Interface edits in a minibinder against an arylesterase

The binder covered a surface of the arylesterase built mainly from β-strands near the start of its chain. This surface offered a strand edge for backbone pairing, a hydrophobic patch beside it, several basic side chains and an acidic loop. Every structure and binding effect described here was predicted by computation rather than measured.

Target sequence: MLNENIRVYKLEKDFSLTFRTQISLLSSPAGMHVDEESGDIWVALHPVLHQVFLLTLSPTDERVRSPSQVLRVRIQEDGVSWVITEPYANDGATISASNAVVYDKEHLVIGSMFSRLLHCDVLNPSIT

Starting binder, 71 residues: PPSREEADERAERLLEQLREYAKSRIPSGRFSRRSPLRLLAELSGPYSQALLFERDDGELWVLFANSYFDQ

Predicted structure:
């Protein structure tokens, strides 16, 4: 089974880790960024993981692409439920195999080791 | 790509590094911030990432992602 999730632990006062929950993404996470203002978790994902492998074998071949996906995970106030939205997804033509994301004040920057940086404006970020 | 067992071992080592970092850097006093979260540490391995953050209620949480395939 592929690891298509984020595991959430509590760090206890004695510094032990207590498992809390597992957030299923149904896509392979490559990079996470937490927006400190909202508490949202922004994730860059590889929805077709084997195509990333093919891309690493032929990184200059423009016919070889891998989709890029960004999810926003908003943990609810109960700390054990969440809402997932998908602010960005493409088939790899604009940016291929994205693995890095940063969100700040309605701006989303998406990066890939195999491609360029992509800058997006996020409209209506408060909508769940 | 690593086996499931090898990936779990690497994940445990990364989480142990995070725990040791937290012991050395987090004061006994409570942090107070305006935002609901404060990122305290980010550690990355070849196949994984762990983020340590403080919630507005003072709890410390770790988010852990493990890419089974590789970097």
């Amino acid at each position: 089974m592929l690891n298509e999730n984020i595991r959430v632990y509590k760090l206890e006062k004695d510094f032990s880790l207590t498992f809390r929950t597992q957030i299923s993404l149904l896509s392979s996470p490559a990079g996470m960024h937490v927006d400190e203002e909202s508490g949202d978790i922004w994730v860059a994902l590889h929805p077709v993981l084997h195509q990333v492998f093919l891309l690493t074998l032929s990184p200059t071949d423009e016919r070889v692409r891998s989709p890029s996906q960004v999810l926003r995970v908003r943990i609810q106030e109960d700390g054990v439920s969440w809402v997932i939205t998908e602010p960005y997804a493409n088939d790899g033509a604009t940016i291929s195999a994205s693995n890095a994301v940063v969100y700040d004040k309605e701006h989303l920057v998406i990066g890939s080791m195999f491609s360029r940086l992509l800058h997006c404006d996020v409209l209506n970020p408060s909508i769940t | 790509p690593p086996s499931r067992e090898e990936a779990d071992e690497r994940a445990e080592r990364l989480l142990e590094q995070l725990r040791e970092y937290a012991k050395s850097r987090i004061p006994s006093g409570r942090f107070s911030r305006r935002s609901p979260l404060r990122l305290l540490a980010e550690l990355s391995g070849p196949y994984s990432q762990a983020l340590l953050f403080e919630r507005d209620d003072g709890e410390l949480w770790v988010l852990f992602a493990n890419s089974y395939f590789d970097q």

Initially, L60, V62 and F64 in the binder's third strand paired with the backbone of target L11, Y9 and R7. The binder's first helix lay against target Y9, F15 and L17, and the following loop reached target E36, E37 and S38. Each trial edited the best design so far and was compared with it. Edits always refer to binder residues.

Trial 1. R38Y+E59Y+F64Q left predicted binding about the same and was not kept. In the third strand, Y59 still rested on target K10 but lacked glutamate's salt bridges to K10 and R20. Q64 retained the backbone bond to target R7 without phenylalanine's packing, and position 38 stayed peripheral. New hydrogen bonds between binder N66 and target N5 may have offset the losses.

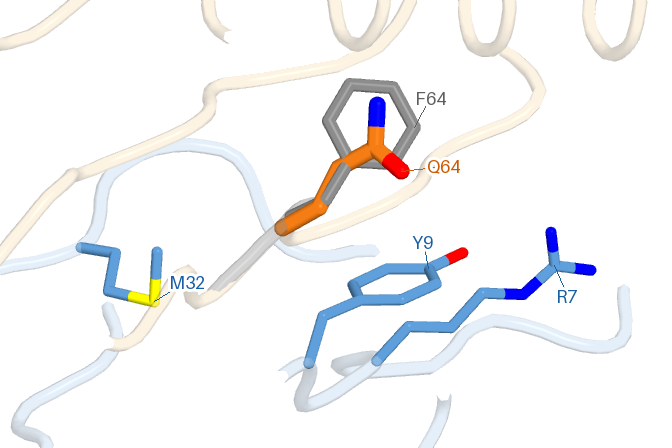
F64Q is shown with the old side chain in gray, the new one in orange, and target R7, Y9 and M32 in blue. Dashes in these pictures mark polar contacts in a single prediction; the text goes by what most predictions agree on, which may be fewer bonds.

Trial 2. R34E+E59L+L63R made the design far less likely to bind, by the model, which could not place it reliably. Third-strand L63 had sat among target I6, V8, M32 and I41, where a bulky, charged arginine would probably be costly to bury. The other edits removed side chains that had formed salt bridges with target E37, K10 and R20, so the cause was not isolated.

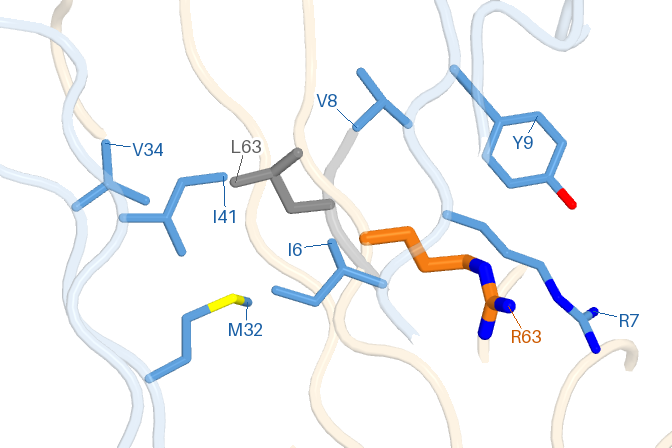
L63R is shown with target I6, V8, M32 and I41.

Trial 3. Q49S+L63S+N66D scored about level with the starting design, which was retained. Second-strand S49 lost glutamine's hydrogen bond to target M32, S63 only grazed the hydrophobic patch, and D66 remained marginal. Binder L51 and F53 gained contact with target I41, suggesting that neighbours could partly compensate for a small residue at 63.

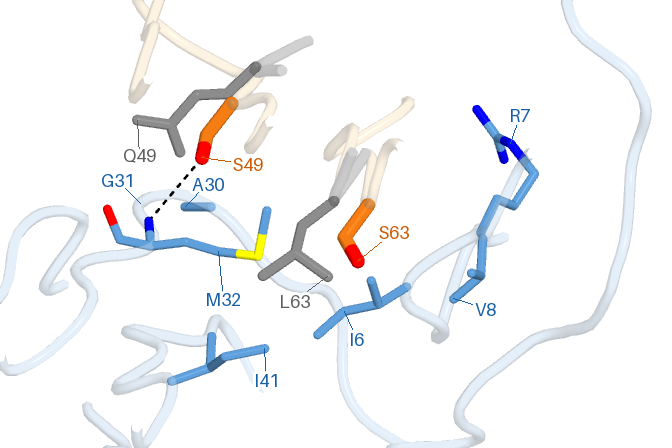
L63S and Q49S are shown with target I6, V8, A30, M32 and I41.

Trial 4. Predicted affinity was lower with R19L+L39A. In the helix, L19 kept arginine's contact with target L17 but could not replace its hydrogen bond to the F15 backbone. First-strand A39 lost both packing and a backbone hydrogen bond with target E36. Either loss could have contributed.

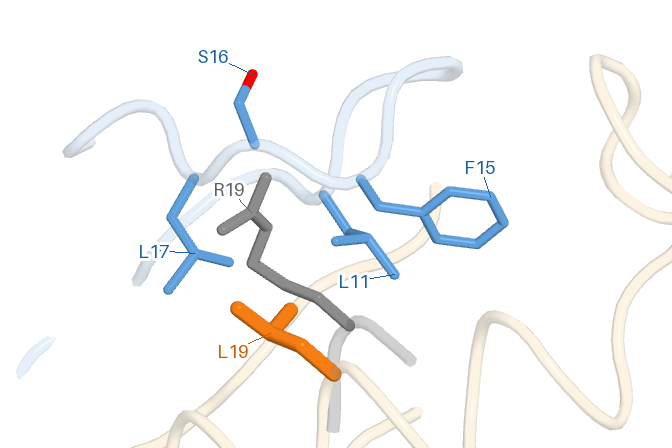
R19L is shown with target L11, F15 and L17.

Trial 5. R34Q+L60Y weakened predicted binding. Neutral Q34 in the loop gave up the salt bridge to target E37, a plausible cost beside an acidic surface. Y60 preserved leucine's backbone bond and packing with target L11, although nearby binder V62 lost its packing against target Y9.

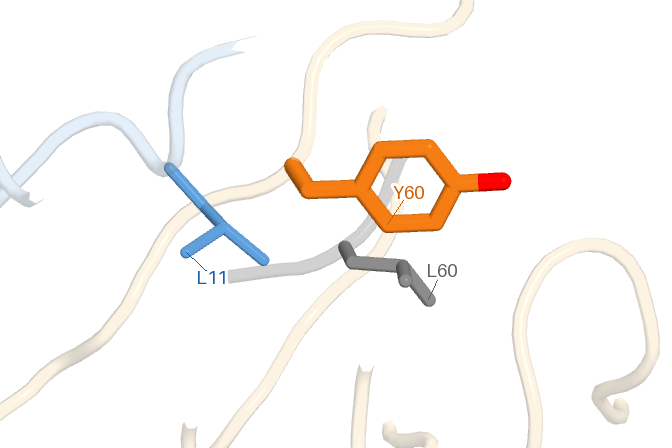
L60Y is shown with target L11.

Trial 6. With A11F+L37K+L63A, predicted affinity was essentially unchanged, and the edits were set aside. A63 retained only target M32 from leucine's hydrophobic partners, and first-strand K37 exchanged target V34 and G39 for E36. In the helix, the larger F11 lay against target R7 and Y9, perhaps making up for the lost packing.

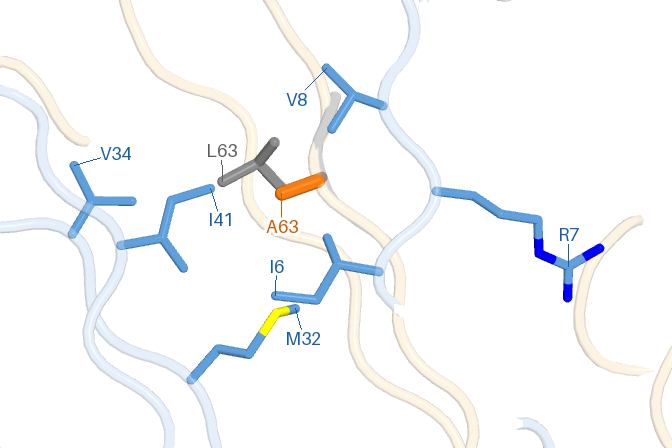
L63A is shown with target I6, V8, M32 and I41.

Trial 7. P36A+Q49N+N66Q scored below the starting design. The binder shifted, loop residue A36 lost proline's contact with target S38, and N49 no longer held target M32 as glutamine had. Q66 only brushed target N3, N5 and P29. Because the whole binder moved, these losses could not be assigned to individual edits.

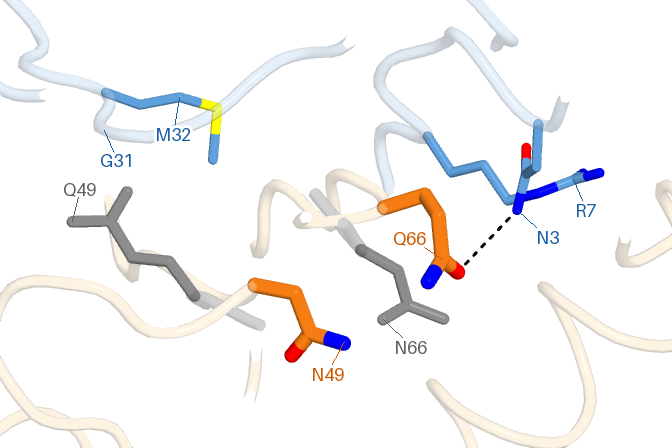
N66Q and Q49N are shown with target N3, R7, G31 and M32.

Trial 8. P1L+P36K+Q49N strengthened predicted binding and became the best design so far. In a shifted arrangement, the previously free binder N-terminus met target L49 through L1, and K36 formed a salt bridge with target E77. Binder N49 hydrogen-bonded to the backbone of target A30 and M32. The same asparagine had made no stable contact in trial 7, so its role apparently depended on the accompanying edits.

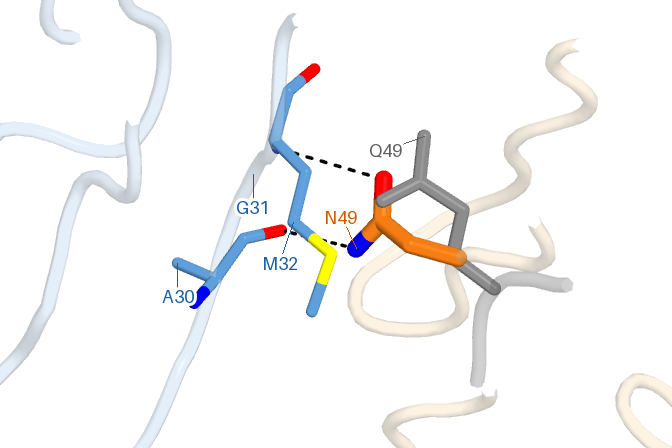
Q49N is shown with target A30, G31 and M32.

Trial 9. Predicted affinity was much lower after K36E+L39R+L60A. The binder moved, the charge reversal at 36 removed the salt bridge to target E77, and R39 lost leucine's packing against target V34 and E36. A60 kept both kinds of contact with target L11, which made the other two edits the likelier causes.

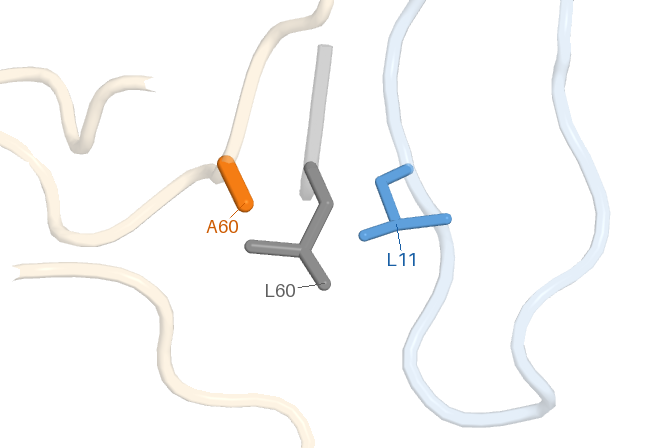
L60A is shown with target L11.

Trial 10. L37I+F64L+N66Q was more likely to bind, by the model, and was carried forward. The binder repositioned, and I37 settled against target E36 where leucine had only skimmed target I75. L64 kept the backbone bond to target R7, while Q66 gained hydrogen bonds with target N5, including one that extended the strand pairing. Binder R34 also left the like-charged target R74. The longer pairing and reduced repulsion may both have helped.

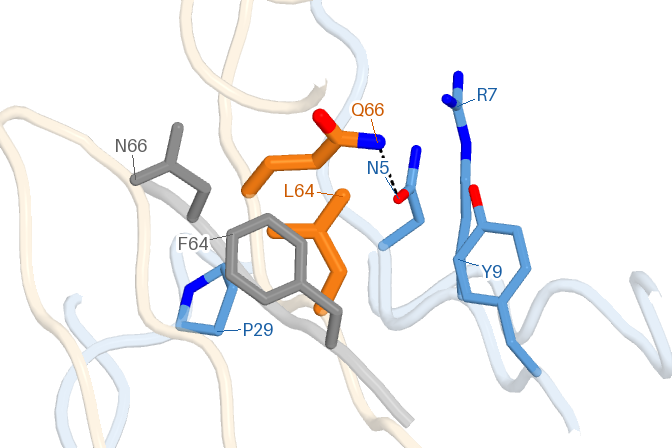
F64L and N66Q are shown with target N5, R7, Y9 and P29.

Trial 11. D8Q+V62M+F69W made little difference to predicted binding and was not adopted. M62 kept the backbone bond to target Y9, but its side chain traded Y9 for L11 while staying on L17. W69 added target L2 to the existing M1 contact, and Q8 lost only a glancing contact. Both third-strand sites seemed to accept larger hydrophobic residues.

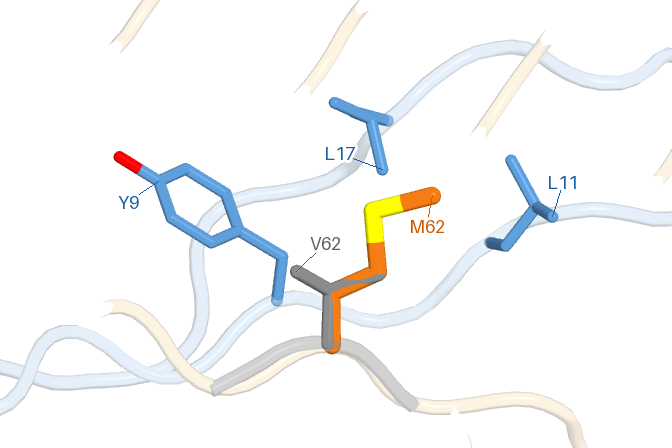
V62M is shown with target Y9, L11 and L17.

Trial 12. R19E+L64E+F69N scored far below the best design so far. Polar N69 lost the aromatic contact with target M1, although E19 still touched target F15 and E64 still paired with target R7. The binder also shifted, separating its L15 from target Y9 and its K36 and I37 from target E36. This widespread loss of packing probably contributed.

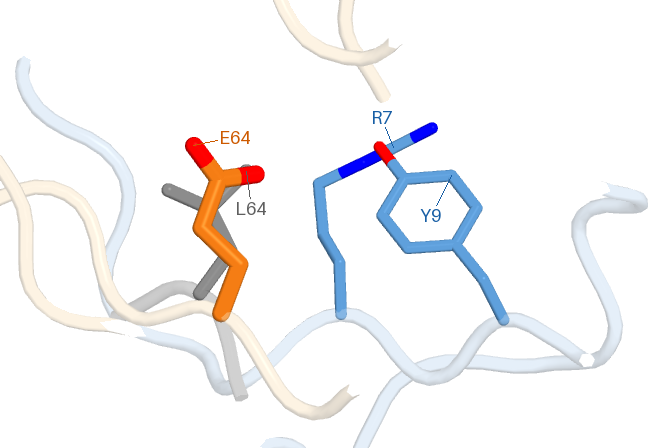
L64E is shown with target R7 and Y9.

Trial 13. Predicted binding was much weaker with L15K+E42L+A65E. Helix residue K15 occupied leucine's place against target Y9 and L17, while third-strand E65 met target I6 as well as alanine's partners, P29 and M32. Both put charge into largely nonpolar surroundings, probably at a high cost in lost hydration. Position 42 stayed peripheral, and binder Q66 lost a hydrogen bond to target N5.

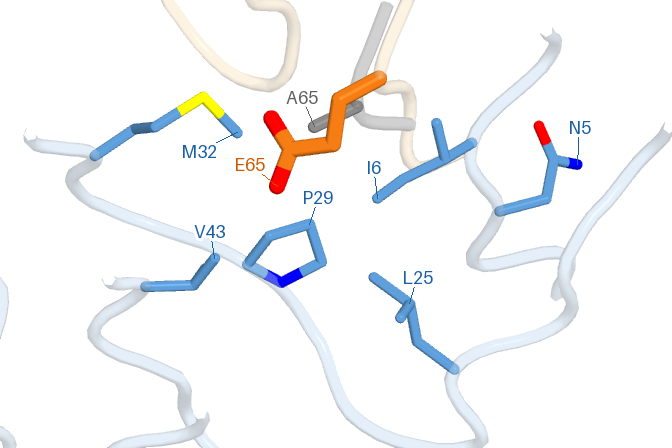
A65E is shown with target I6, P29 and M32.

Trial 14. E59F+L60I+L64K lowered predicted affinity sharply. F59 remained against target K10 without the salt bridge, I60 kept the contacts with target L11, and K64 stayed paired with target R7. Binder S67 lost its hydrogen bond to target S28. Since trial 1 had tolerated an aromatic residue at 59, repulsion between K64 and target R7 was another candidate, but the contacts did not fully explain the drop.

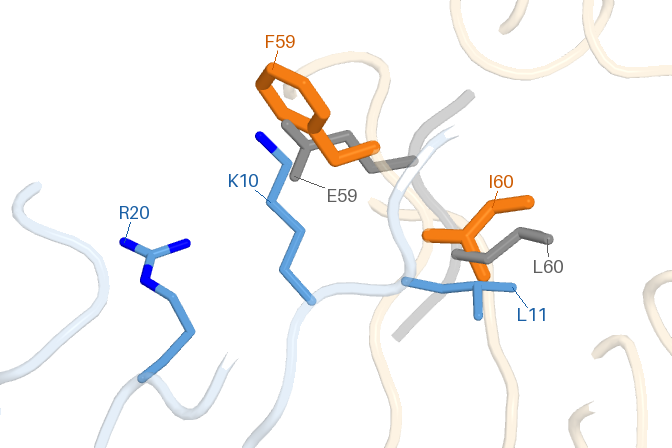
L60I and E59F are shown with target K10, L11 and R20.

Trial 15. By the model, R19Y+F53K was far less likely to bind. Y19 stayed on target F15, and second-strand K53 kept contact with target V34 while adding a hydrogen bond to the G39 backbone. However, binder K36 and I37 lost packing with target E36, as did V62 with target Y9. These losses, and a charge beside the hydrophobic patch, may have outweighed the new bond.

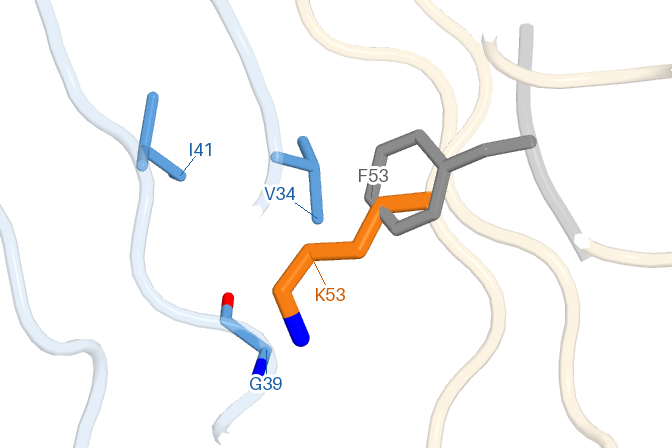
F53K is shown with target V34, G39 and I41.

Trial 16. A11R+E59D scored above the best design so far and was kept. The shorter D59 retained the salt bridge to target K10 and added one to K13. In the helix, R11 came near target R7, a potentially repulsive contact that alanine had not made. Binder K36 also gained a backbone bond with target E36. The new bridge and bond were plausible sources of the gain, though neither edit was tested alone.

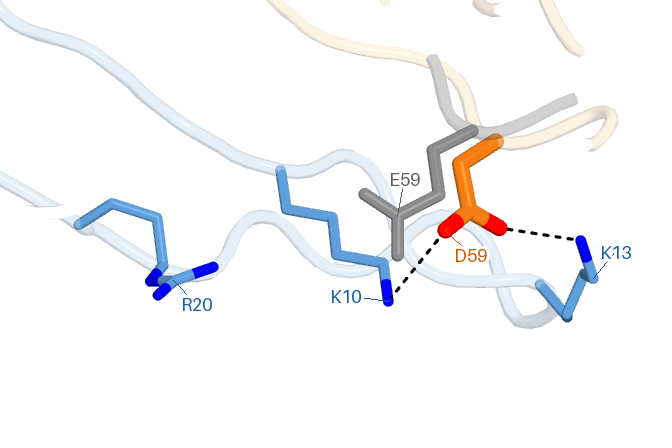
E59D is shown with target K10, K13 and R20.

The best design overall came from trial 16 and carried P1L+A11R+P36K+L37I+Q49N+E59D+F64L+N66Q. Its predicted binding was much stronger than that of the starting design, and its interface was modelled with confidence.

Final binder: LPSREEADERRERLLEQLREYAKSRIPSGRFSRRSKIRLLAELSGPYSNALLFERDDGDLWVLLAQSYFDQ

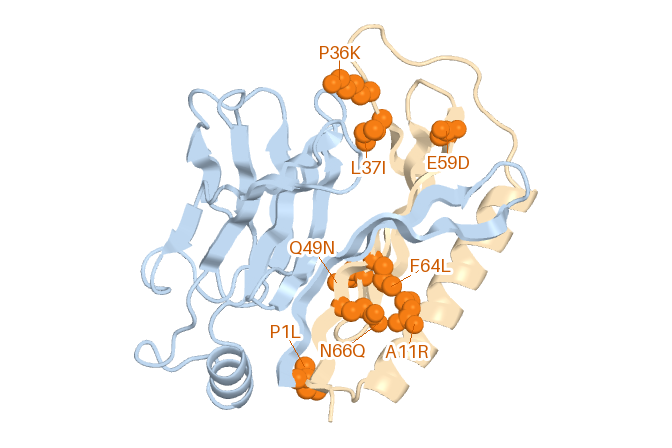
The final complex is shown with the target in pale blue, the binder in pale orange, and side chains that differ from the start as orange spheres.

Overall, the predictions favored a long paired strand, with binder positions 60, 62, 64, 66, 68 and 70 bonded to the target backbone from L11 to M1. Around it, they favored nonpolar binder residues at 15 against target Y9 and L17, at 51, 63 and 65 around target M32, and at 69 against target M1. The preferred polar features were aspartate at 59 facing target K10 and K13, arginine at 19 reaching the target F15 backbone, and an amide at 49 near target A30. Binder K36 and I37 held the acidic loop at target E36.

Designs that introduced charge at binder positions 15, 53, 63, 64 or 65, or acid at 36, had much weaker predicted binding, although each carried other edits too. Small residues at 63 were tolerated, so the main thing to avoid appeared to be a charged side chain against the target's hydrophobic surface.